Mutating an antibody Fv against the toxin RelE

The target was the addiction module toxin RelE from Enterococcus.

Target sequence: MGNSLYSLSIAAQVERDLKEITFYLTELGMYQTNVDQLVNNIFDGLDQLQTHPLSGSPLANKTIIPTEIRYLIIDEYLIFYEVVERAVNVYRILSSKQDFINILKLN

Starting antibody Fv: VH: QVQLVQSGAEVKKPGASVKVSCKASGYSILTYNMHWVRQAPGQGLEWMGYIYPFYGTTKYNEKFKGKATMTSDTSASTAYMELSSLRSDDTAVYYCARQRYTKRYLDYWGQGTTVTVSS VL: DIVMTQSPSTLSASVGDRVTITCKASQSVSNKLAWYQQKPGKAPKLLISDASTLRSGVPSRFSGSGSGTEFTLTISSLQPDDFATYFCQQSYSDPWTFGQGTKLEIK

Structure prediction before any mutation:
Amino acid sequence: MGNSLYSLSIAAQVERDLKEITFYLTELGMYQTNVDQLVNNIFDGLDQLQTHPLSGSPLANKTIIPTEIRYLIIDEYLIFYEVVERAVNVYRILSSKQDFINILKLN
Amino acid sequence: QVQLVQSGAEVKKPGASVKVSCKASGYSILTYNMHWVRQAPGQGLEWMGYIYPFYGTTKYNEKFKGKATMTSDTSASTAYMELSSLRSDDTAVYYCARQRYTKRYLDYWGQGTTVTVSS
Amino acid sequence: DIVMTQSPSTLSASVGDRVTITCKASQSVSNKLAWYQQKPGKAPKLLISDASTLRSGVPSRFSGSGSGTEFTLTISSLQPDDFATYFCQQSYSDPWTFGQGTKLEIK
């Protein structure tokens, strides 16, 4: 088997998550160039999942409730996703400082 | 499988408008610029500009300002280009092609949409 | 606008030949130069990025070289599938511009 790209599916909430992140960081006074670099780093992470879908960590290690969700760490943010057949389904992008277990309803 | 599928061929009269669609699958259009390139019959390739769907921003080749309008709908995974006030010299094949934000090349192209403008 | 000039405009060659296509920029484009292959009725296909980087899935008989104002695409041993039109394209500055193309024909 050669290296095959997995398809990437991004939930509509992810676009909202990213815009909320960029707005928040701008309001904290982060320079636009640094915000753009973060967005670019996150997008590089999404590309990485298409070639290496299991490069993130299982979320089940952090929860009592069984889950197939994985997460990839990019700076202080987590990309929450699941691998289903030959697809990477991205559900959320959240700060590591948020209560993401509660937000994902895994408590 | 990354794939860009464009809308079908169009025949228009001078003065009309046309809107070409470019539907992406296998990746999210949010994370990539979408470029439009035209090729008149028997001619070379001409860069028209791009849209960056995440910011909703566009960049046009000056030659096409006022002629082309580029938009996107991230929920439909689709980019659009509208050509207004069509003239016979707008007859061409129009391609969409994607660019990774930080990379300076067009790695995947749509199959092209033929627009024919004739009386 | 940066003008990209290809030579030759048409090139006749036989299977097995070594073929070189030249692209000259009207001013330096650093290494921001790509090569595309286009067959009749088809979209262009990216072969080479950043002057010399061979894209995944492109046969190793293709290579690119150059920087600044002069670039070459080389096919080391021409195959029947290689008869097509080749375009160079600079992405150093807006507007992005293409060379006029080189049609590679079977002798």

All structures and mutation effects described here were inferred from computational predictions, not measured.

The first candidate carried Ser93Asp in CDR3 of the antibody's light chain (LC), with each chain numbered sequentially. The serine had no stable contact with RelE. The predicted verdict was neutral for binding, so the starting design remained the baseline, the best design so far. The aspartate found no steady partner either, which probably explains why the added charge mattered so little.

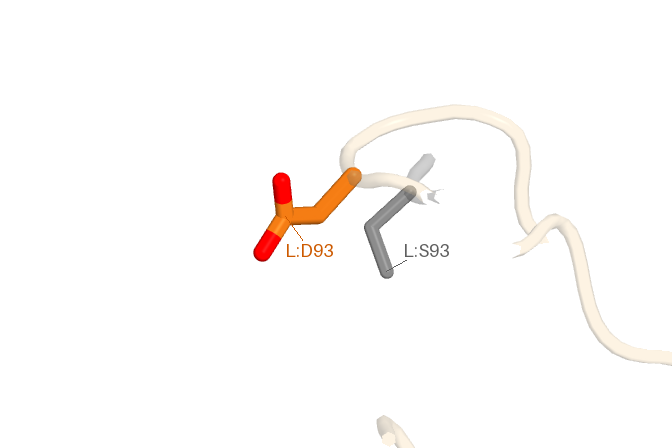
LC Ser93Asp, with the old side chain in gray and the new one in orange; target residues, blue in the close-ups, are too distant to appear here. These views use one predicted model apiece and draw its polar contacts as dashes; the text follows the consensus of the predictions, so the two can differ.

On the heavy chain (HC), Thr31His changed a CDR1 residue that rested against RelE's Phe43. The resulting antibody was predicted to be a looser binder than the baseline. It could not be placed on the target with confidence, so its contacts were unknown. A rigid, polar ring may have been a poor fit for the space that threonine occupied.

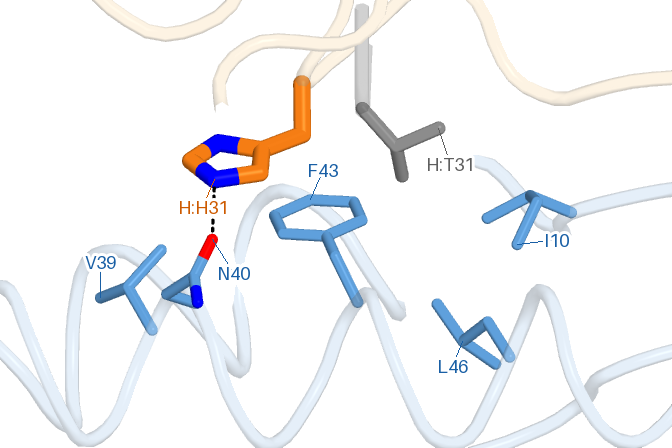
HC Thr31His with RelE's Ile10, Phe43 and Leu46.

HC Tyr55Asn replaced a CDR2 tyrosine that hydrogen-bonded to the target's Asp36. Against the baseline, this candidate lost on predicted affinity. No reliable bound structure emerged. Asparagine can also donate a hydrogen bond, but it is much shorter than tyrosine and may have been unable to reach the aspartate.

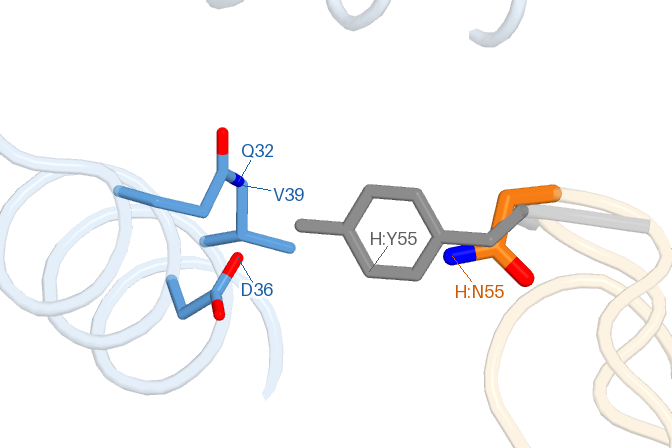
HC Tyr55Asn with RelE's Gln32, Asp36 and Val39.

HC Thr31Ile kept the branched shape of the threonine beside RelE's Phe43 but exchanged its hydroxyl for an ethyl group. With this mutation, interaction with the target was predicted to be favoured, and the candidate became the baseline. Isoleucine still touched Phe43 and also reached the target's Leu46, about a turn along the same helix. A slightly longer, nonpolar side chain probably covered this hydrophobic patch more fully.

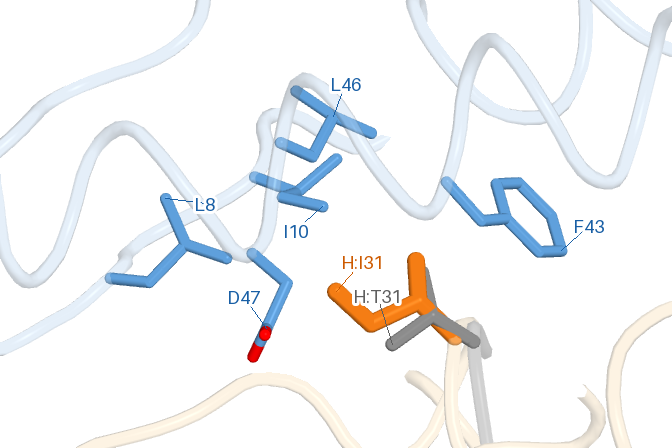
HC Thr31Ile with RelE's Phe43, Leu46 and Asp47.

HC Ile31Phe put an aromatic ring in place of the isoleucine lying against the target's Phe43 and Leu46. The sequence containing it was predicted to bind far more loosely than the baseline, and its position on RelE was uncertain. Both side chains are hydrophobic, so the likely problem was the size or flat shape of the ring.

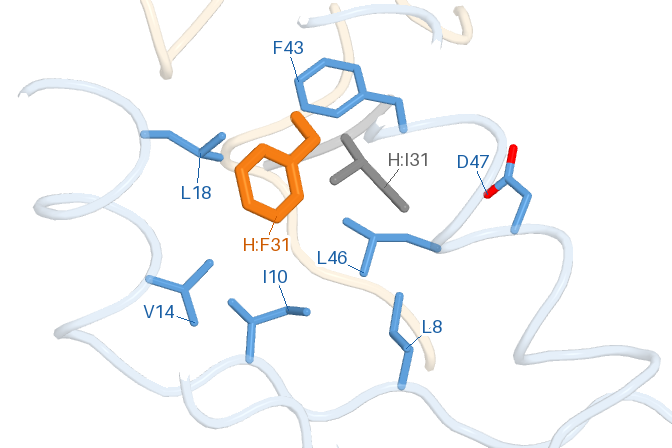
HC Ile31Phe with RelE's Ile10, Val14, Leu18, Phe43 and Leu46.

HC Phe54Met altered a CDR2 residue nestled among RelE's Leu18, Lys19, Thr22, Val39 and Phe43, with a backbone hydrogen bond to Lys19. Modelling suggested that the antibody lost a great deal of affinity. There was no dependable complex to inspect. Methionine is nonpolar but slim and flexible, and it probably could not fill the space between these helical stretches as a ring did.

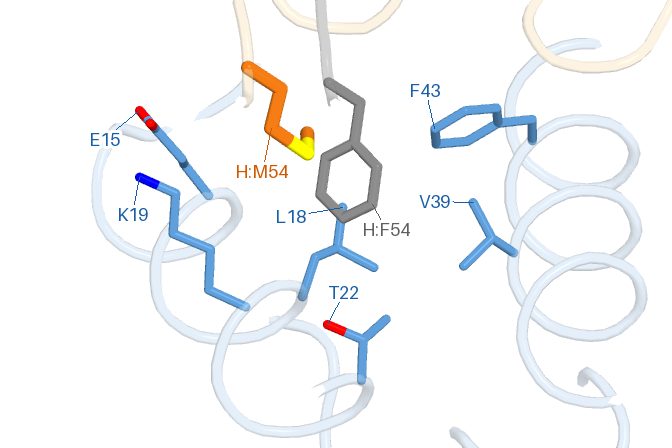
HC Phe54Met with RelE's Leu18, Lys19, Thr22, Val39 and Phe43.

Also in CDR2, HC Tyr52Asn removed a ring that leaned on the target's Phe43. The mutation was predicted to be stabilizing for binding, and it joined HC Ile31 in the baseline. Asparagine made no lasting contact with RelE, but HC Ile31 now also touched the target's Asp47. One reading is that the bulky tyrosine had kept the neighbouring loop from settling against the helix, costing more than its own contact was worth.

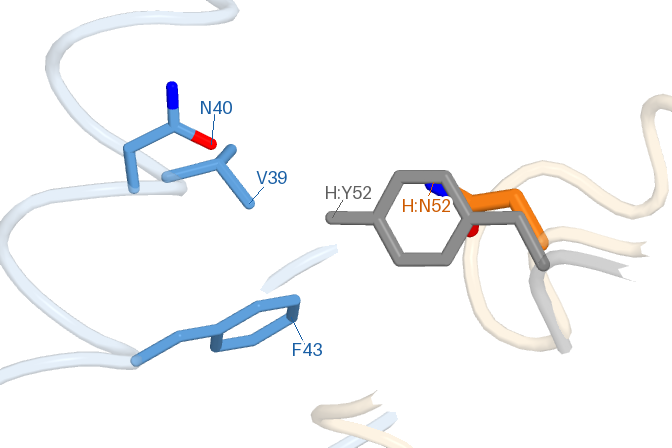
HC Tyr52Asn with RelE's Val39, Asn40 and Phe43.

HC Ile31Trp introduced the largest side chain where isoleucine met RelE's Phe43, Leu46 and Asp47. The result was expected to be a much looser binder than the baseline. The prediction gave no trustworthy binding arrangement, but crowding by the double ring would fit the earlier results with histidine and phenylalanine.

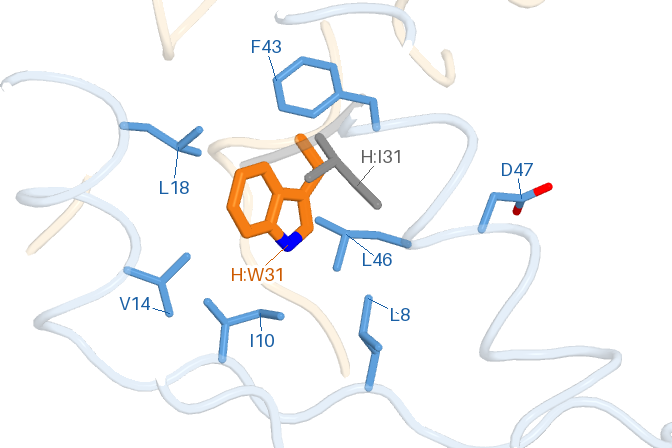
HC Ile31Trp with RelE's Leu8, Ile10, Phe43, Leu46 and Asp47.

HC Tyr55Asn came up again on the updated baseline, where the tyrosine still hydrogen-bonded to the target's Asp36. Against that baseline, the candidate lost on computed affinity. This time the contacts could be read: asparagine had no steady partner, and HC Tyr101 lost its contact with RelE's Asn40. That supported the idea that tyrosine's reach helped hold this part of the interface together.

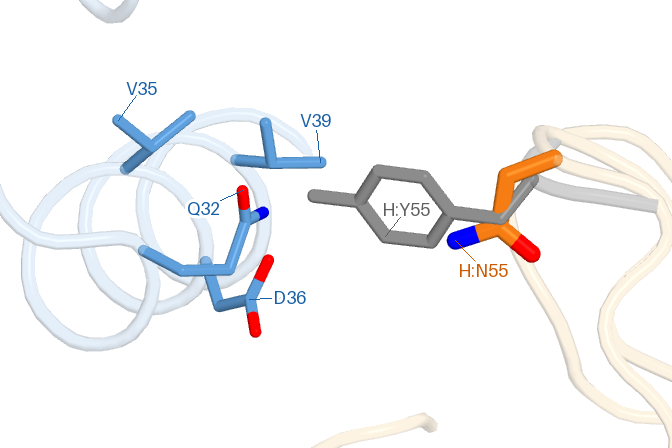
HC Tyr55Asn with RelE's Gln32, Val35, Asp36 and Val39.

HC Phe54Tyr added a hydroxyl to the ring that sat among RelE's Leu18, Lys19, Thr22, Val39 and Phe43. Interaction with the target was predicted to be essentially unaffected, and phenylalanine stayed. Tyrosine occupied much the same site, touching the target's Glu15 instead of Thr22 and making a backbone hydrogen bond to Lys19. Elsewhere, HC Tyr32 settled against RelE's Asp47, while the framework residue HC Thr74 lost its hydrogen bond to Glu15. Keeping the ring seemed to be what counted, with the smaller shifts perhaps cancelling out.

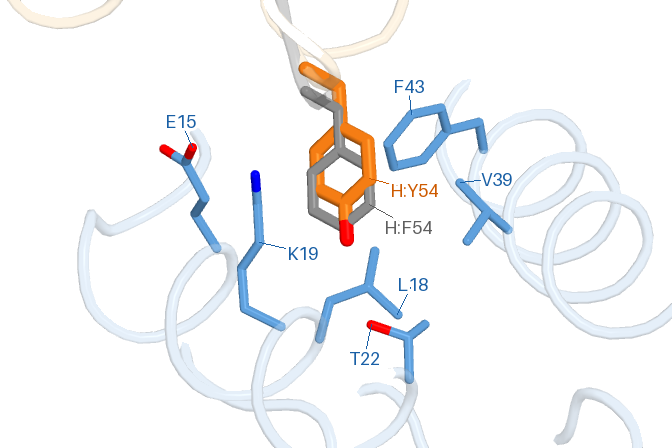
HC Phe54Tyr with RelE's Glu15, Leu18, Lys19, Thr22, Val39 and Phe43.

In CDR3, HC Tyr101Glu swapped a tyrosine lying against the target's Asn40 for a flexible, acidic residue. This sequence was predicted to bind far more tightly and became the baseline. Glutamate kept the contact with Asn40, and the new interactions appeared elsewhere. HC Arg100 hydrogen-bonded to RelE's Asn40, HC Tyr32 pressed against its Asp47, and HC Phe54 made a backbone hydrogen bond to its Lys19. Losing the ring may have let the loops seat better, although these contacts did not fully explain so large a gain. The glutamate itself formed no salt bridge with the target.

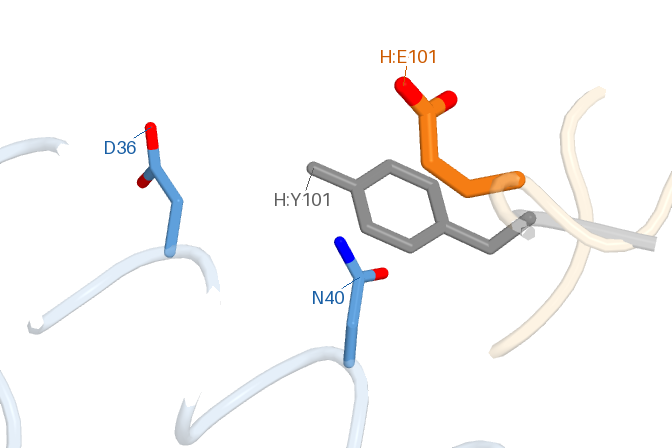
HC Tyr101Glu with RelE's Asp36 and Asn40.

HC Ile31Tyr placed a hydroxyl-tipped ring where isoleucine contacted the target's Phe43, Leu46 and Asp47. Modelling suggested a large loss of affinity and left the bound geometry unresolved. Every ring tried at this position had now fared poorly, whatever its polarity, which pointed to a lack of room.

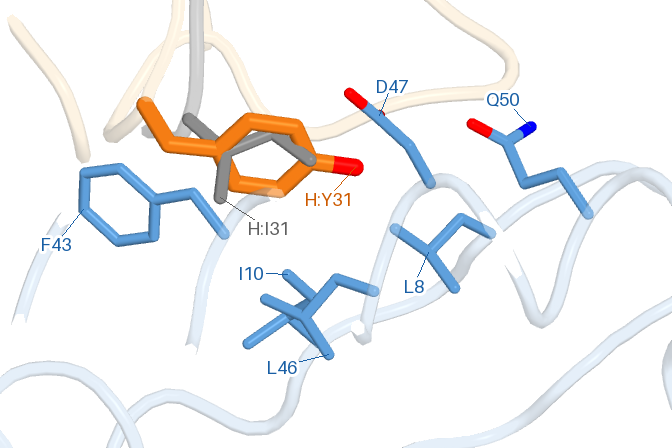
HC Ile31Tyr with RelE's Phe43, Leu46, Asp47 and Gln50.

HC Glu101Ser shortened the side chain resting on RelE's Asn40 and removed its charge. The computed verdict was destabilizing for binding, so glutamate was kept. Serine formed a hydrogen bond to Asn40, but the backbone bond between HC Phe54 and the target's Lys19 disappeared. Simply being smaller than tyrosine apparently did not give the full benefit, and glutamate's length or charge may have contributed.

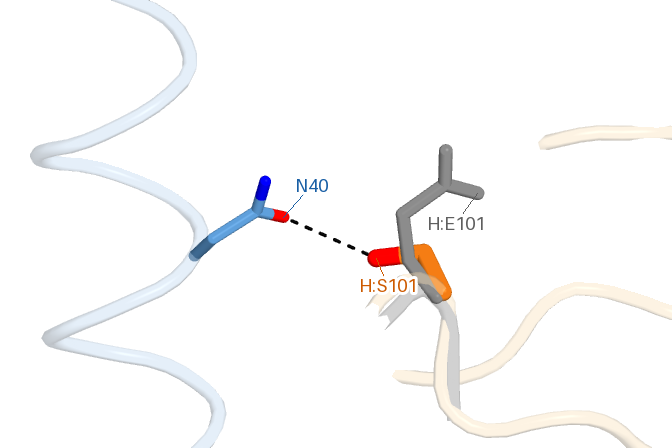
HC Glu101Ser with RelE's Asn40.

HC Gly26Ser added a side chain to a CDR1 residue whose backbone hydrogen-bonded to the backbone of RelE's Leu8 and to its Gln50. The resulting antibody was predicted to be about as tight a binder as the baseline, which stayed unchanged. Serine preserved those bonds and touched the target's Ser7. The important interactions here probably belonged to the main chain.

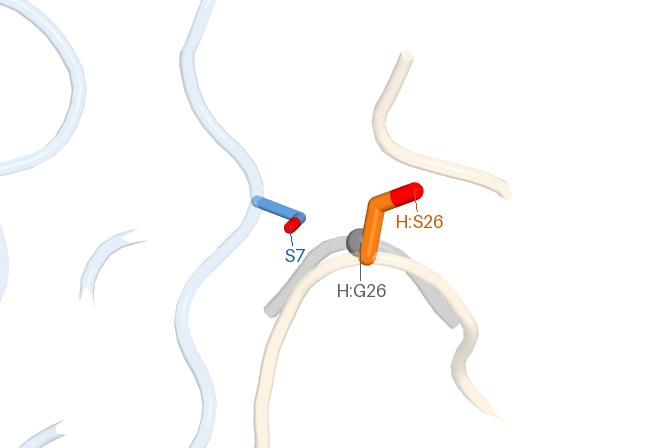
HC Gly26Ser with RelE's Ser7.

HC Gly26Arg put a long, positively charged side chain at the same link to the target's Leu8 and Gln50. Against the baseline, it roughly tied on predicted affinity and was not carried forward. The backbone bonds persisted, arginine lay against RelE's Ser7, and HC Thr74 gained packing against the target's Glu15. As with serine, the extra contacts appeared to add little to what the backbone already provided.

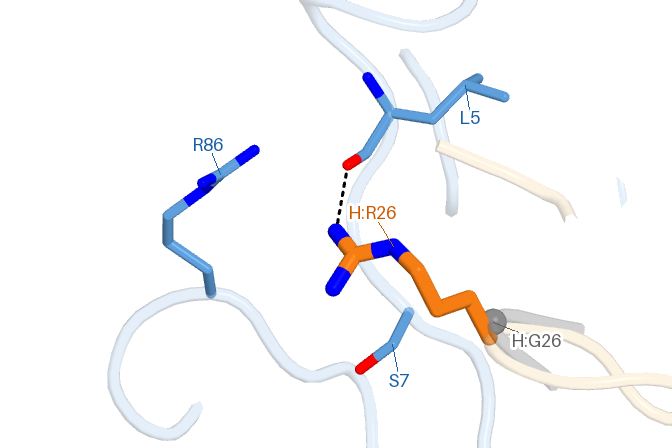
HC Gly26Arg with RelE's Leu5, Ser7 and Arg86.

HC Thr102Ser removed a methyl group from a CDR3 threonine that touched RelE's Asn40 and Asp44 and hydrogen-bonded to the latter. Interaction with the target was expected to be largely unaffected, and the baseline kept threonine. Serine gave up the packing but held the hydrogen bond, suggesting that the hydroxyl mattered more than the methyl.

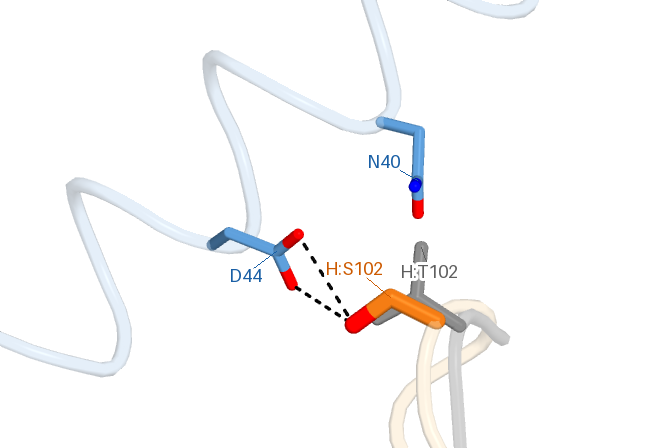
HC Thr102Ser with RelE's Asn40 and Asp44.

The best design overall combined HC Thr31Ile, Tyr52Asn and Tyr101Glu. It had a confidently modelled interface and was predicted to bind far better than the starting antibody.

Final sequence: VH: QVQLVQSGAEVKKPGASVKVSCKASGYSILIYNMHWVRQAPGQGLEWMGYINPFYGTTKYNEKFKGKATMTSDTSASTAYMELSSLRSDDTAVYYCARQRETKRYLDYWGQGTTVTVSS VL: DIVMTQSPSTLSASVGDRVTITCKASQSVSNKLAWYQQKPGKAPKLLISDASTLRSGVPSRFSGSGSGTEFTLTISSLQPDDFATYFCQQSYSDPWTFGQGTKLEIK

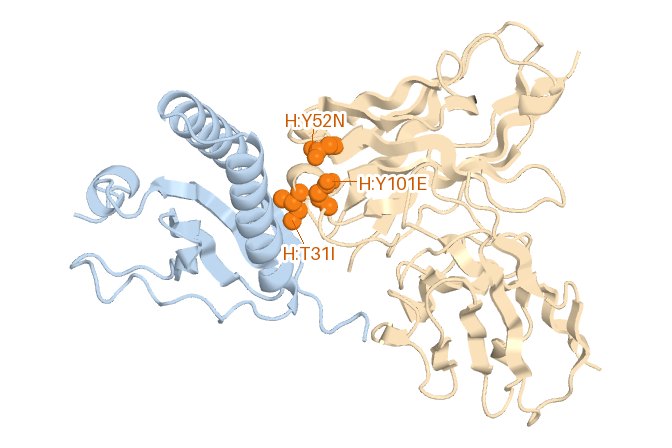
The final complex, with RelE in pale blue, the antibody in pale orange, and the side chains of HC Ile31, Asn52 and Glu101 as orange spheres.

Taken together, the predictions favoured a heavy-chain interface with a closely fitted hydrophobic centre around RelE's Phe43. HC position 31 did best with a branched aliphatic residue, isoleucine, which also reached the target's Leu46 and Asp47. HC position 54 called for an aromatic ring, either phenylalanine or tyrosine, against RelE's Leu18, Lys19, Val39 and Phe43. Beside it, HC position 52 did better with a small asparagine than with tyrosine.

Around that centre, the favoured design made polar contacts. HC Tyr55 reached the target's Asp36, HC Glu101 lay against its Asn40, and either threonine or serine at HC position 102 hydrogen-bonded to its Asp44. HC position 26 held RelE's Leu8 and Gln50 through the backbone and tolerated glycine, serine or arginine. HC Arg100 formed a salt bridge with the target's Asp44, HC Tyr32 and Thr74 hydrogen-bonded to its Asp47 and Glu15 respectively, and HC Ser28 and Leu30 covered its Ile10, although these positions were never varied.

On the heavy chain, the predictions argued against rings at position 31, methionine at 54, asparagine at 55, and tyrosine or serine in place of glutamate at 101. They favoured side chains whose size and shape suited each site, even when that meant giving up a contact.